Designing a nanobody against thioredoxin

An exposed tryptophan sits just ahead of the two active-site cysteines of thioredoxin, the mammalian target of this nanobody. All structures here are computed rather than measured, and each verdict on binding is a prediction drawn from a modeled interface.

Target sequence: MELLEVDLVKAILSKEEFELALKEAGERLVAVDFSATWCGPCRTIKPLFRSLSLKYEDVVFLEVDADECEELLRDLEIICIPTFQFYKNEEKVGEFCGAVKEKLEAIIAELK

Starting nanobody: EVQLLESGGGEVQPGGSLRLSCAASGFTFSDDIMSWYRQAPGKQREWVSTIEEDGSTHYAESVKGRFTISRDNAKNTLYLQMSSLRAEDTAVYYCARIVTETPGGGVLYTRVWGQGTLVTVKP

Backbone model:
């Protein structure tokens, strides 16, 4: 038996790619993890974010790195990480900062 | 007053090497995350490398294997050893301090920039 590491989180590499992902998702909930590799709390909650991507197949999960996508985070005025943003129909419907696992689970269950 | 002063830039042939330095003052250098960025003419500033307080390092894919970030906390100095330089590495290189606070489960951060040092890789 082979074990494969699988998740459905899409890495976003530019502002343009982010905007396209929001458009393609349509009415589906989009959950976005804004994080950085040097951020301890970000690393702690990332496994949960990835596991949720497998649990909620009808939710689009995106990750955005603060160093690689500096322009996007600046335009969104994100200075706290991890920040989780939630979108439907290209409009933000929720947001919070912090590696708060219970909050992440609850908001996705509510908004899906 | 926080100051970051880059040095070590210059002209180099393709395949050559340079060592950049960033002298830091006005803060407790050993407590902070430090990074290098670069900006080529007409392009957006892009991330190059980061070193954490504990020495953990991270690199942009375009420089991995060619650049080495390091820090000397006794000298309050950040370094970037660049090797196998290419024309596309021509840019002004900036040292940056990532200032962090850790309120409840999250990290607030800002970047504090140095003045920059020019690296030119000649054809």

In the starting model, side chains from the binder's three CDR loops gather around target W38, while CDR3 makes backbone hydrogen bonds with target I79, I81 and A99.

1. Is L108P+Y109F tolerated without loss of predicted affinity? In CDR3, L108 rests on target I79 and C80, while Y109 touches W38, I79 and I81 and bonds to the I79 backbone. No, predicted affinity falls sharply. No reliable bound arrangement emerges, and this pair alone cannot show which mutation is responsible.

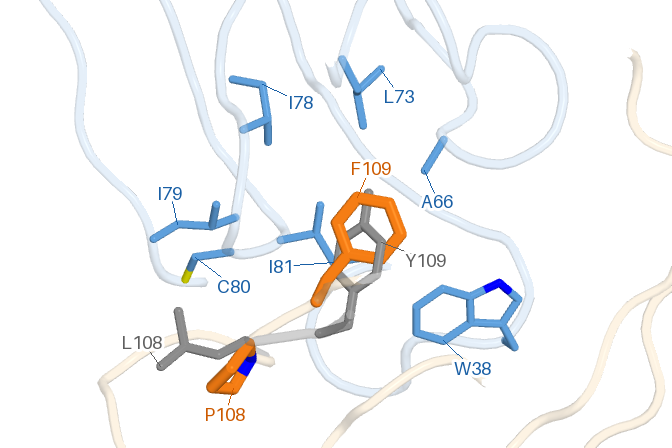
L108P+Y109F near target W38, I79, C80 and I81, with old side chains gray, new ones orange and target residues blue. Only one of the repeated predictions is pictured each time, with dashes for its possible hydrogen bonds; the text counts only contacts that most of the models share.

2. How does L108P alone, replacing the leucine against target I79 and C80, compare with the best design so far? It falls far short in predicted affinity, with no dependable placement on the target. Proline restricts the backbone and may distort the stretch that pairs with thioredoxin.

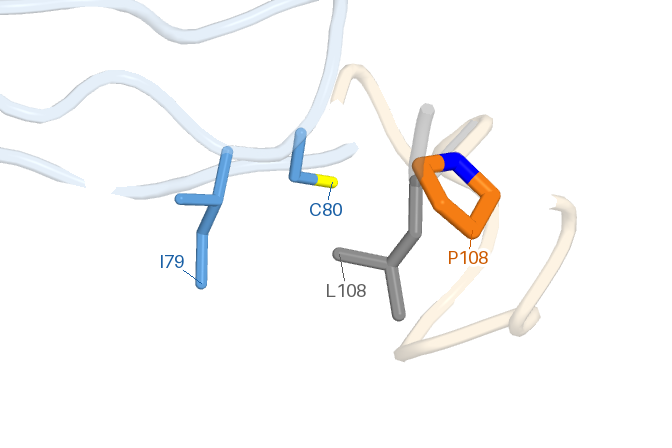
L108P beside target I79 and C80.

3. Does V107P make the binder less sticky? This CDR3 valine lies against target C39 and P41 and pairs with the I81 backbone. Yes, it is predicted to be much less sticky. The modeled complex is uncertain, but proline lacks an amide hydrogen and probably disrupts that pairing.

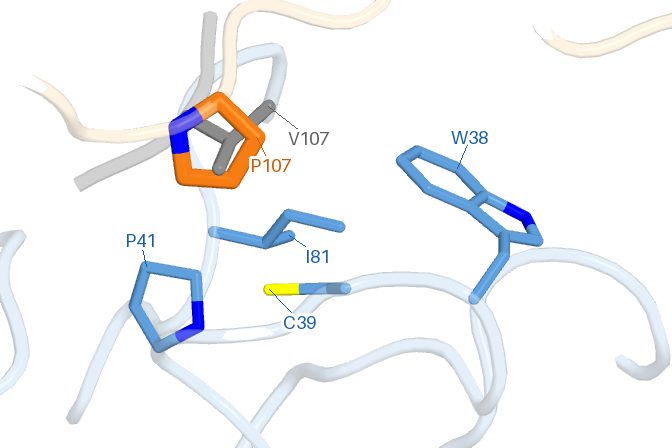
V107P overlaid near target C39, P41 and I81.

4. Is predicted binding lower or higher after T50W+I98M? T50 in CDR2 and I98 in CDR3 both touch target W38. Much lower, with no trustworthy contacts to inspect. The new side chains may crowd W38, though neither is tested alone.

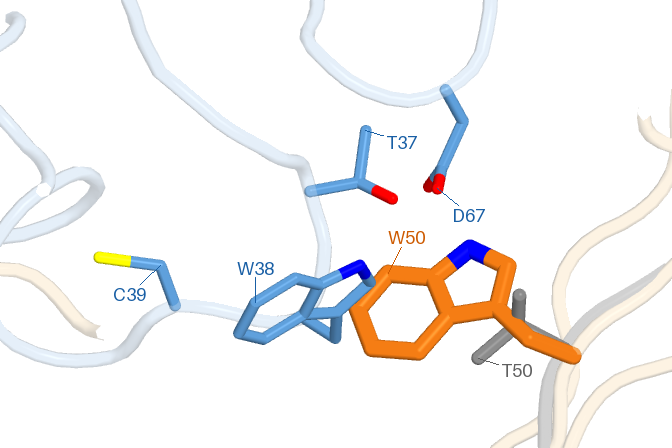
T50W overlaid near target T37, W38 and D67.

5. Does Y109D, replacing the ring against target W38, I79 and I81, make a better or a worse binder? A far worse one, by prediction, with no convincing way to dock. A short, charged side chain probably suits this greasy patch poorly.

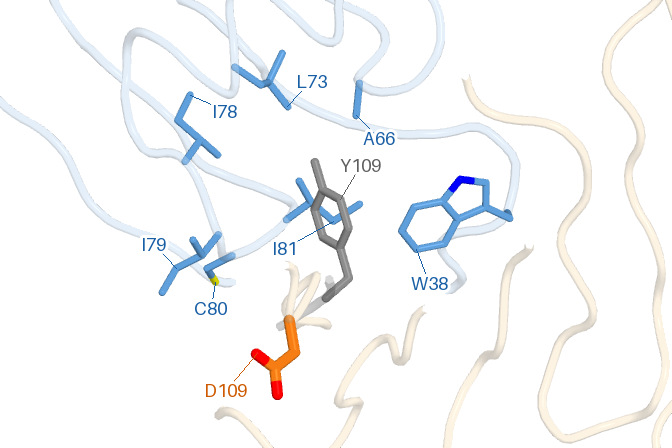
Y109D among target W38, I79 and I81.

6. Is Y109T, which puts threonine at that same hydrophobic patch, tolerated without loss of affinity? No, the predicted loss is large, and the binder's position is unclear. Threonine is uncharged, so losing the large ring seems the likelier common cause.

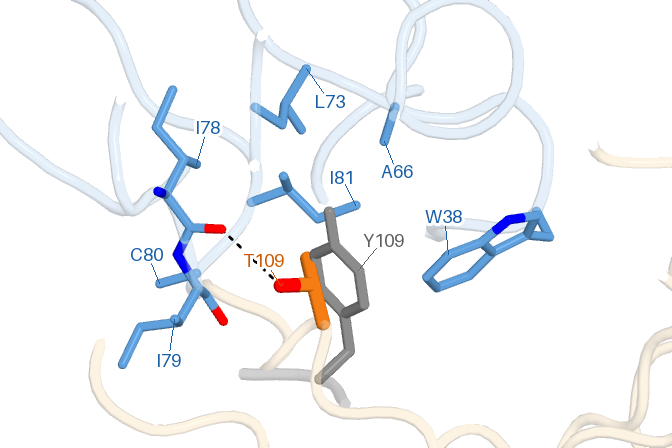
Y109T among target W38, I79 and I81.

7. How does E52R+V107L compare with the best design so far? E52 in CDR2 touches target W38 and forms a salt bridge with R43, while binder V107 meets target C39, P41 and I81. The mutant falls well short in predicted affinity and gives no credible complex. Arginine may repel R43, or leucine may fit badly, but the effects cannot be separated.

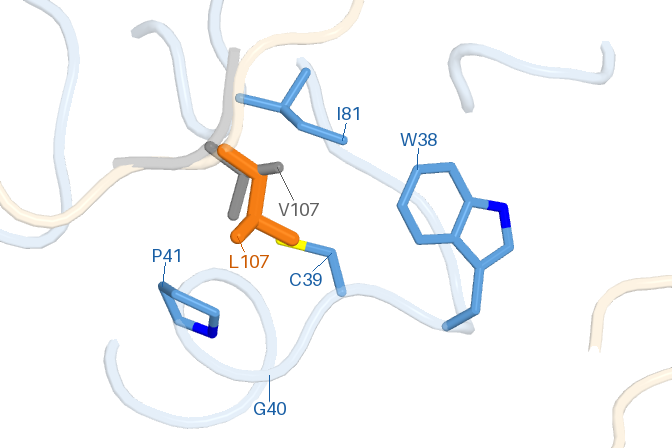
V107L near target C39, P41 and I81.

8. With R111S, does the binder become less sticky? R111 in CDR3 forms a salt bridge with target D67, bonds to the A66 backbone and leans on E70. Yes, far less sticky in the prediction, with no settled binding mode. Serine probably lacks the reach and charge for this acidic patch.

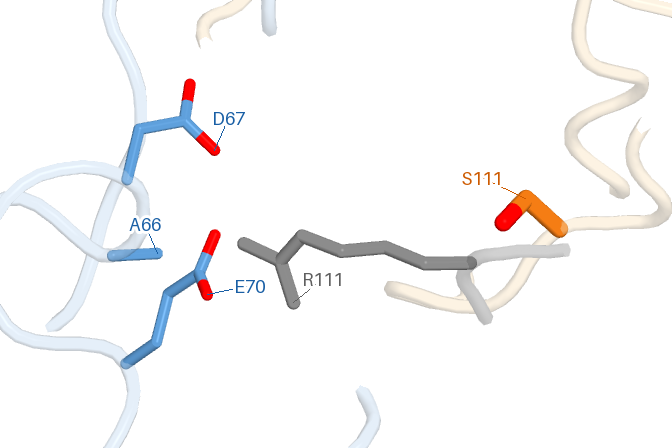
R111S beside target A66, D67 and E70.

9. Is predicted binding lower or higher after T50S, which trims a side chain touching target W38? Neither; it is essentially the same. Serine still meets W38, so the methyl group seems dispensable. Among other shifts, binder W47 and H58 gain contact with W38 while binder E52 loses it. The mutation is not kept.

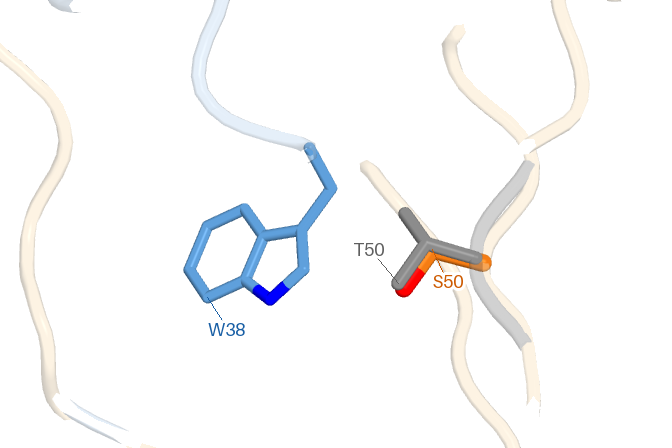
T50S beside target W38, with the two binders overlaid.

10. Does T50I, enlarging the same neighbor of target W38, give a better or a worse binder? A worse one is predicted. Isoleucine still touches W38, so the contacts do not explain the drop. The position may prefer a small, polar side chain.

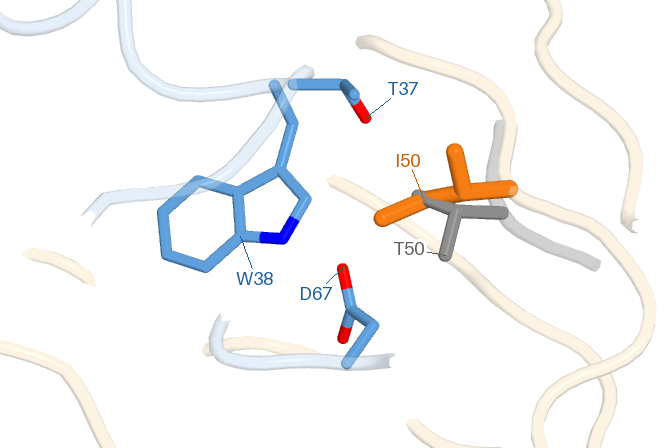
T50I near target T37, W38 and D67.

11. Is H58L+R111A tolerated without loss of affinity? H58 in CDR2 touches target T37, and binder R111 engages target A66, D67 and E70. No, expected affinity drops steeply, and the binder cannot be placed with confidence. Given R111S, losing the arginine could be enough, and the effect of H58L is unknown.

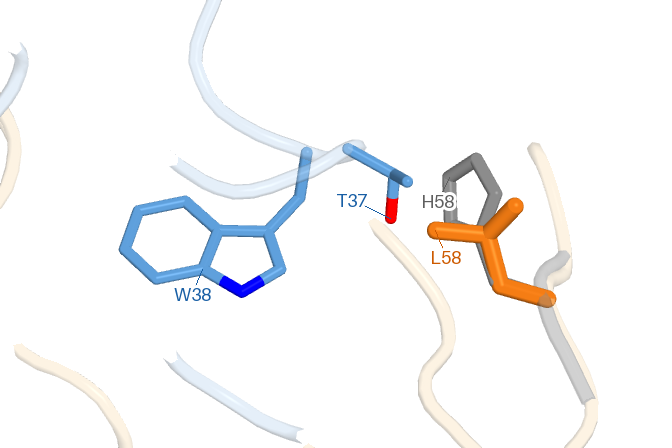
H58L overlaid near target T37 and W38.

12. How does E52W, replacing the glutamate that meets target W38 and R43, compare with the best design so far? Its computed affinity falls far short. The tryptophan bonds to the W38 backbone and touches target C39 and P41, but the binder shifts. Its I33 leaves W38, its L108 leaves C80, and its Q44 loses a hydrogen bond to E71. Accommodating the ring apparently costs more than it returns.

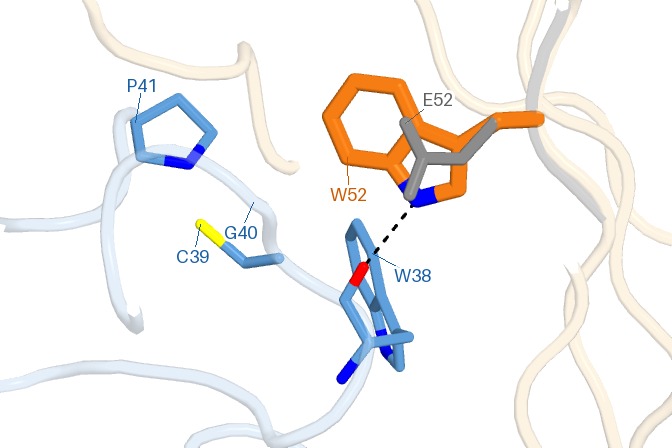
E52W near target W38, C39 and P41, with the two binders overlaid.

13. Does H58P+G105D make the binder less sticky? H58 rests on target T37, and G105 in CDR3 pairs with the backbone of target A99. No, it is predicted to become stickier, and both mutations carry forward. D105 keeps the backbone bond and adds contact with target G98 and V100, while P58 makes no lasting contact. Binder T50 and E52 gain hydrogen bonds to target D67 and T37, respectively, and the salt bridge to R43 disappears. Added packing or the CDR2 adjustment may help, but neither mutation can be credited alone.

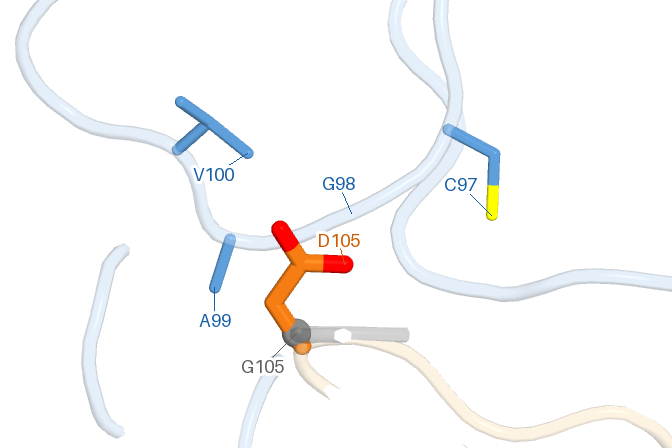
G105D beside target G98, A99 and V100.

14. Is predicted binding lower or higher after Y109F? In the best design so far, Y109 touches target W38, I79 and I81 and bonds to the I78 and I79 backbones. Neither; it is about level, and tyrosine stays. Phenylalanine trades the I78 hydrogen bond for packing and retains the rest, suggesting that the ring matters more than its hydroxyl.

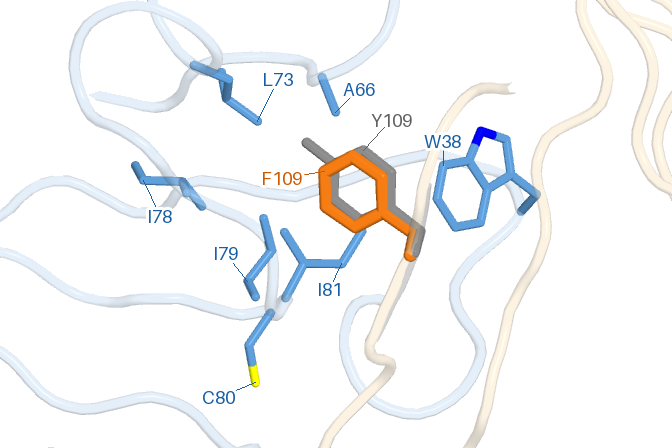
Y109F among target W38, I78, I79 and I81.

15. Does V107T make a better or a worse binder? The valine sits against target C39 and P41 and pairs with the I81 backbone. A better one is predicted, and the mutation is kept. T107 retains the backbone bond but gives up the packing, while binder T102 now reaches P41. Threonine, branched like valine, may preserve the backbone shape while letting the loop resettle, though the contacts do not fully explain the gain.

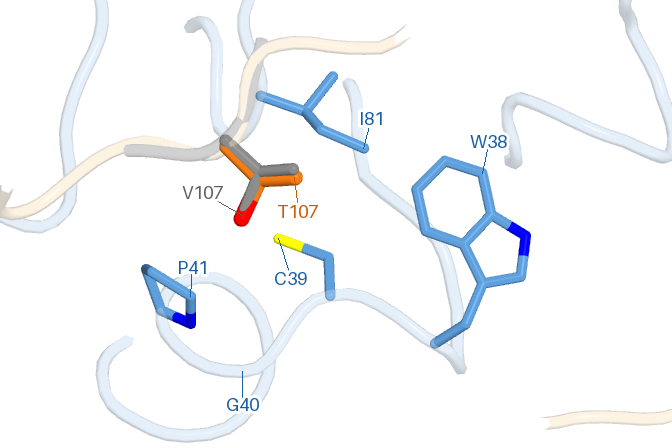
V107T near target C39, P41 and I81.

16. Is I33Y+E52Q tolerated without loss of affinity? I33 in CDR1 touches target W38, while binder E52 touches target T37 and W38 and hydrogen-bonds to T37. No, predicted affinity is greatly reduced. Y33 still meets W38, but Q52 keeps only the hydrogen bond. Added bulk at 33, or lost charge and packing at 52, could be responsible.

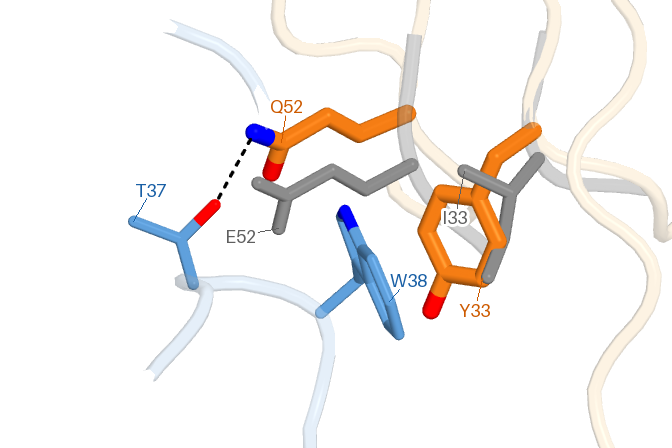
I33Y+E52Q beside target T37 and W38.

The best design overall carries H58P+G105D+V107T and is predicted to bind far better than the start, with a confidently modeled interface.

Final sequence: EVQLLESGGGEVQPGGSLRLSCAASGFTFSDDIMSWYRQAPGKQREWVSTIEEDGSTPYAESVKGRFTISRDNAKNTLYLQMSSLRAEDTAVYYCARIVTETPGDGTLYTRVWGQGTLVTVKP

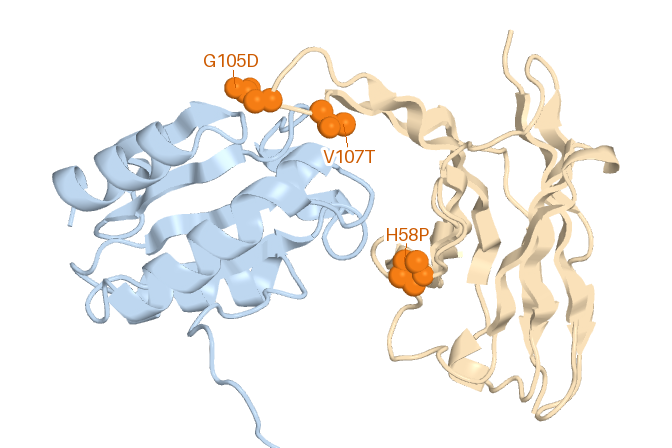
The final complex, with the target pale blue, the binder pale orange and side chains that differ from the start as orange spheres.

Against thioredoxin, the predictions favor a binder that surrounds target W38 with I33, E52, I98, T100 and an aromatic ring at 109, either tyrosine or phenylalanine. Nearby, binder position 50 does best with threonine or serine. Glutamate remains the safest choice at 52, although its salt bridge appears dispensable.

They also favor a CDR3 whose positions 105, 107 and 109 pair with the backbone of target A99, I81 and I79. Threonine is preferred at 107, and aspartate at 105 is supported in combination with proline at 58. The target's acidic patch calls for arginine: binder R111 pairs with D67, and in the final model framework R45 pairs with E70.

The predictions argue against proline at 107 or 108, small polar replacements at 109, shortening R111, and bulky hydrophobic side chains at 50 or 52.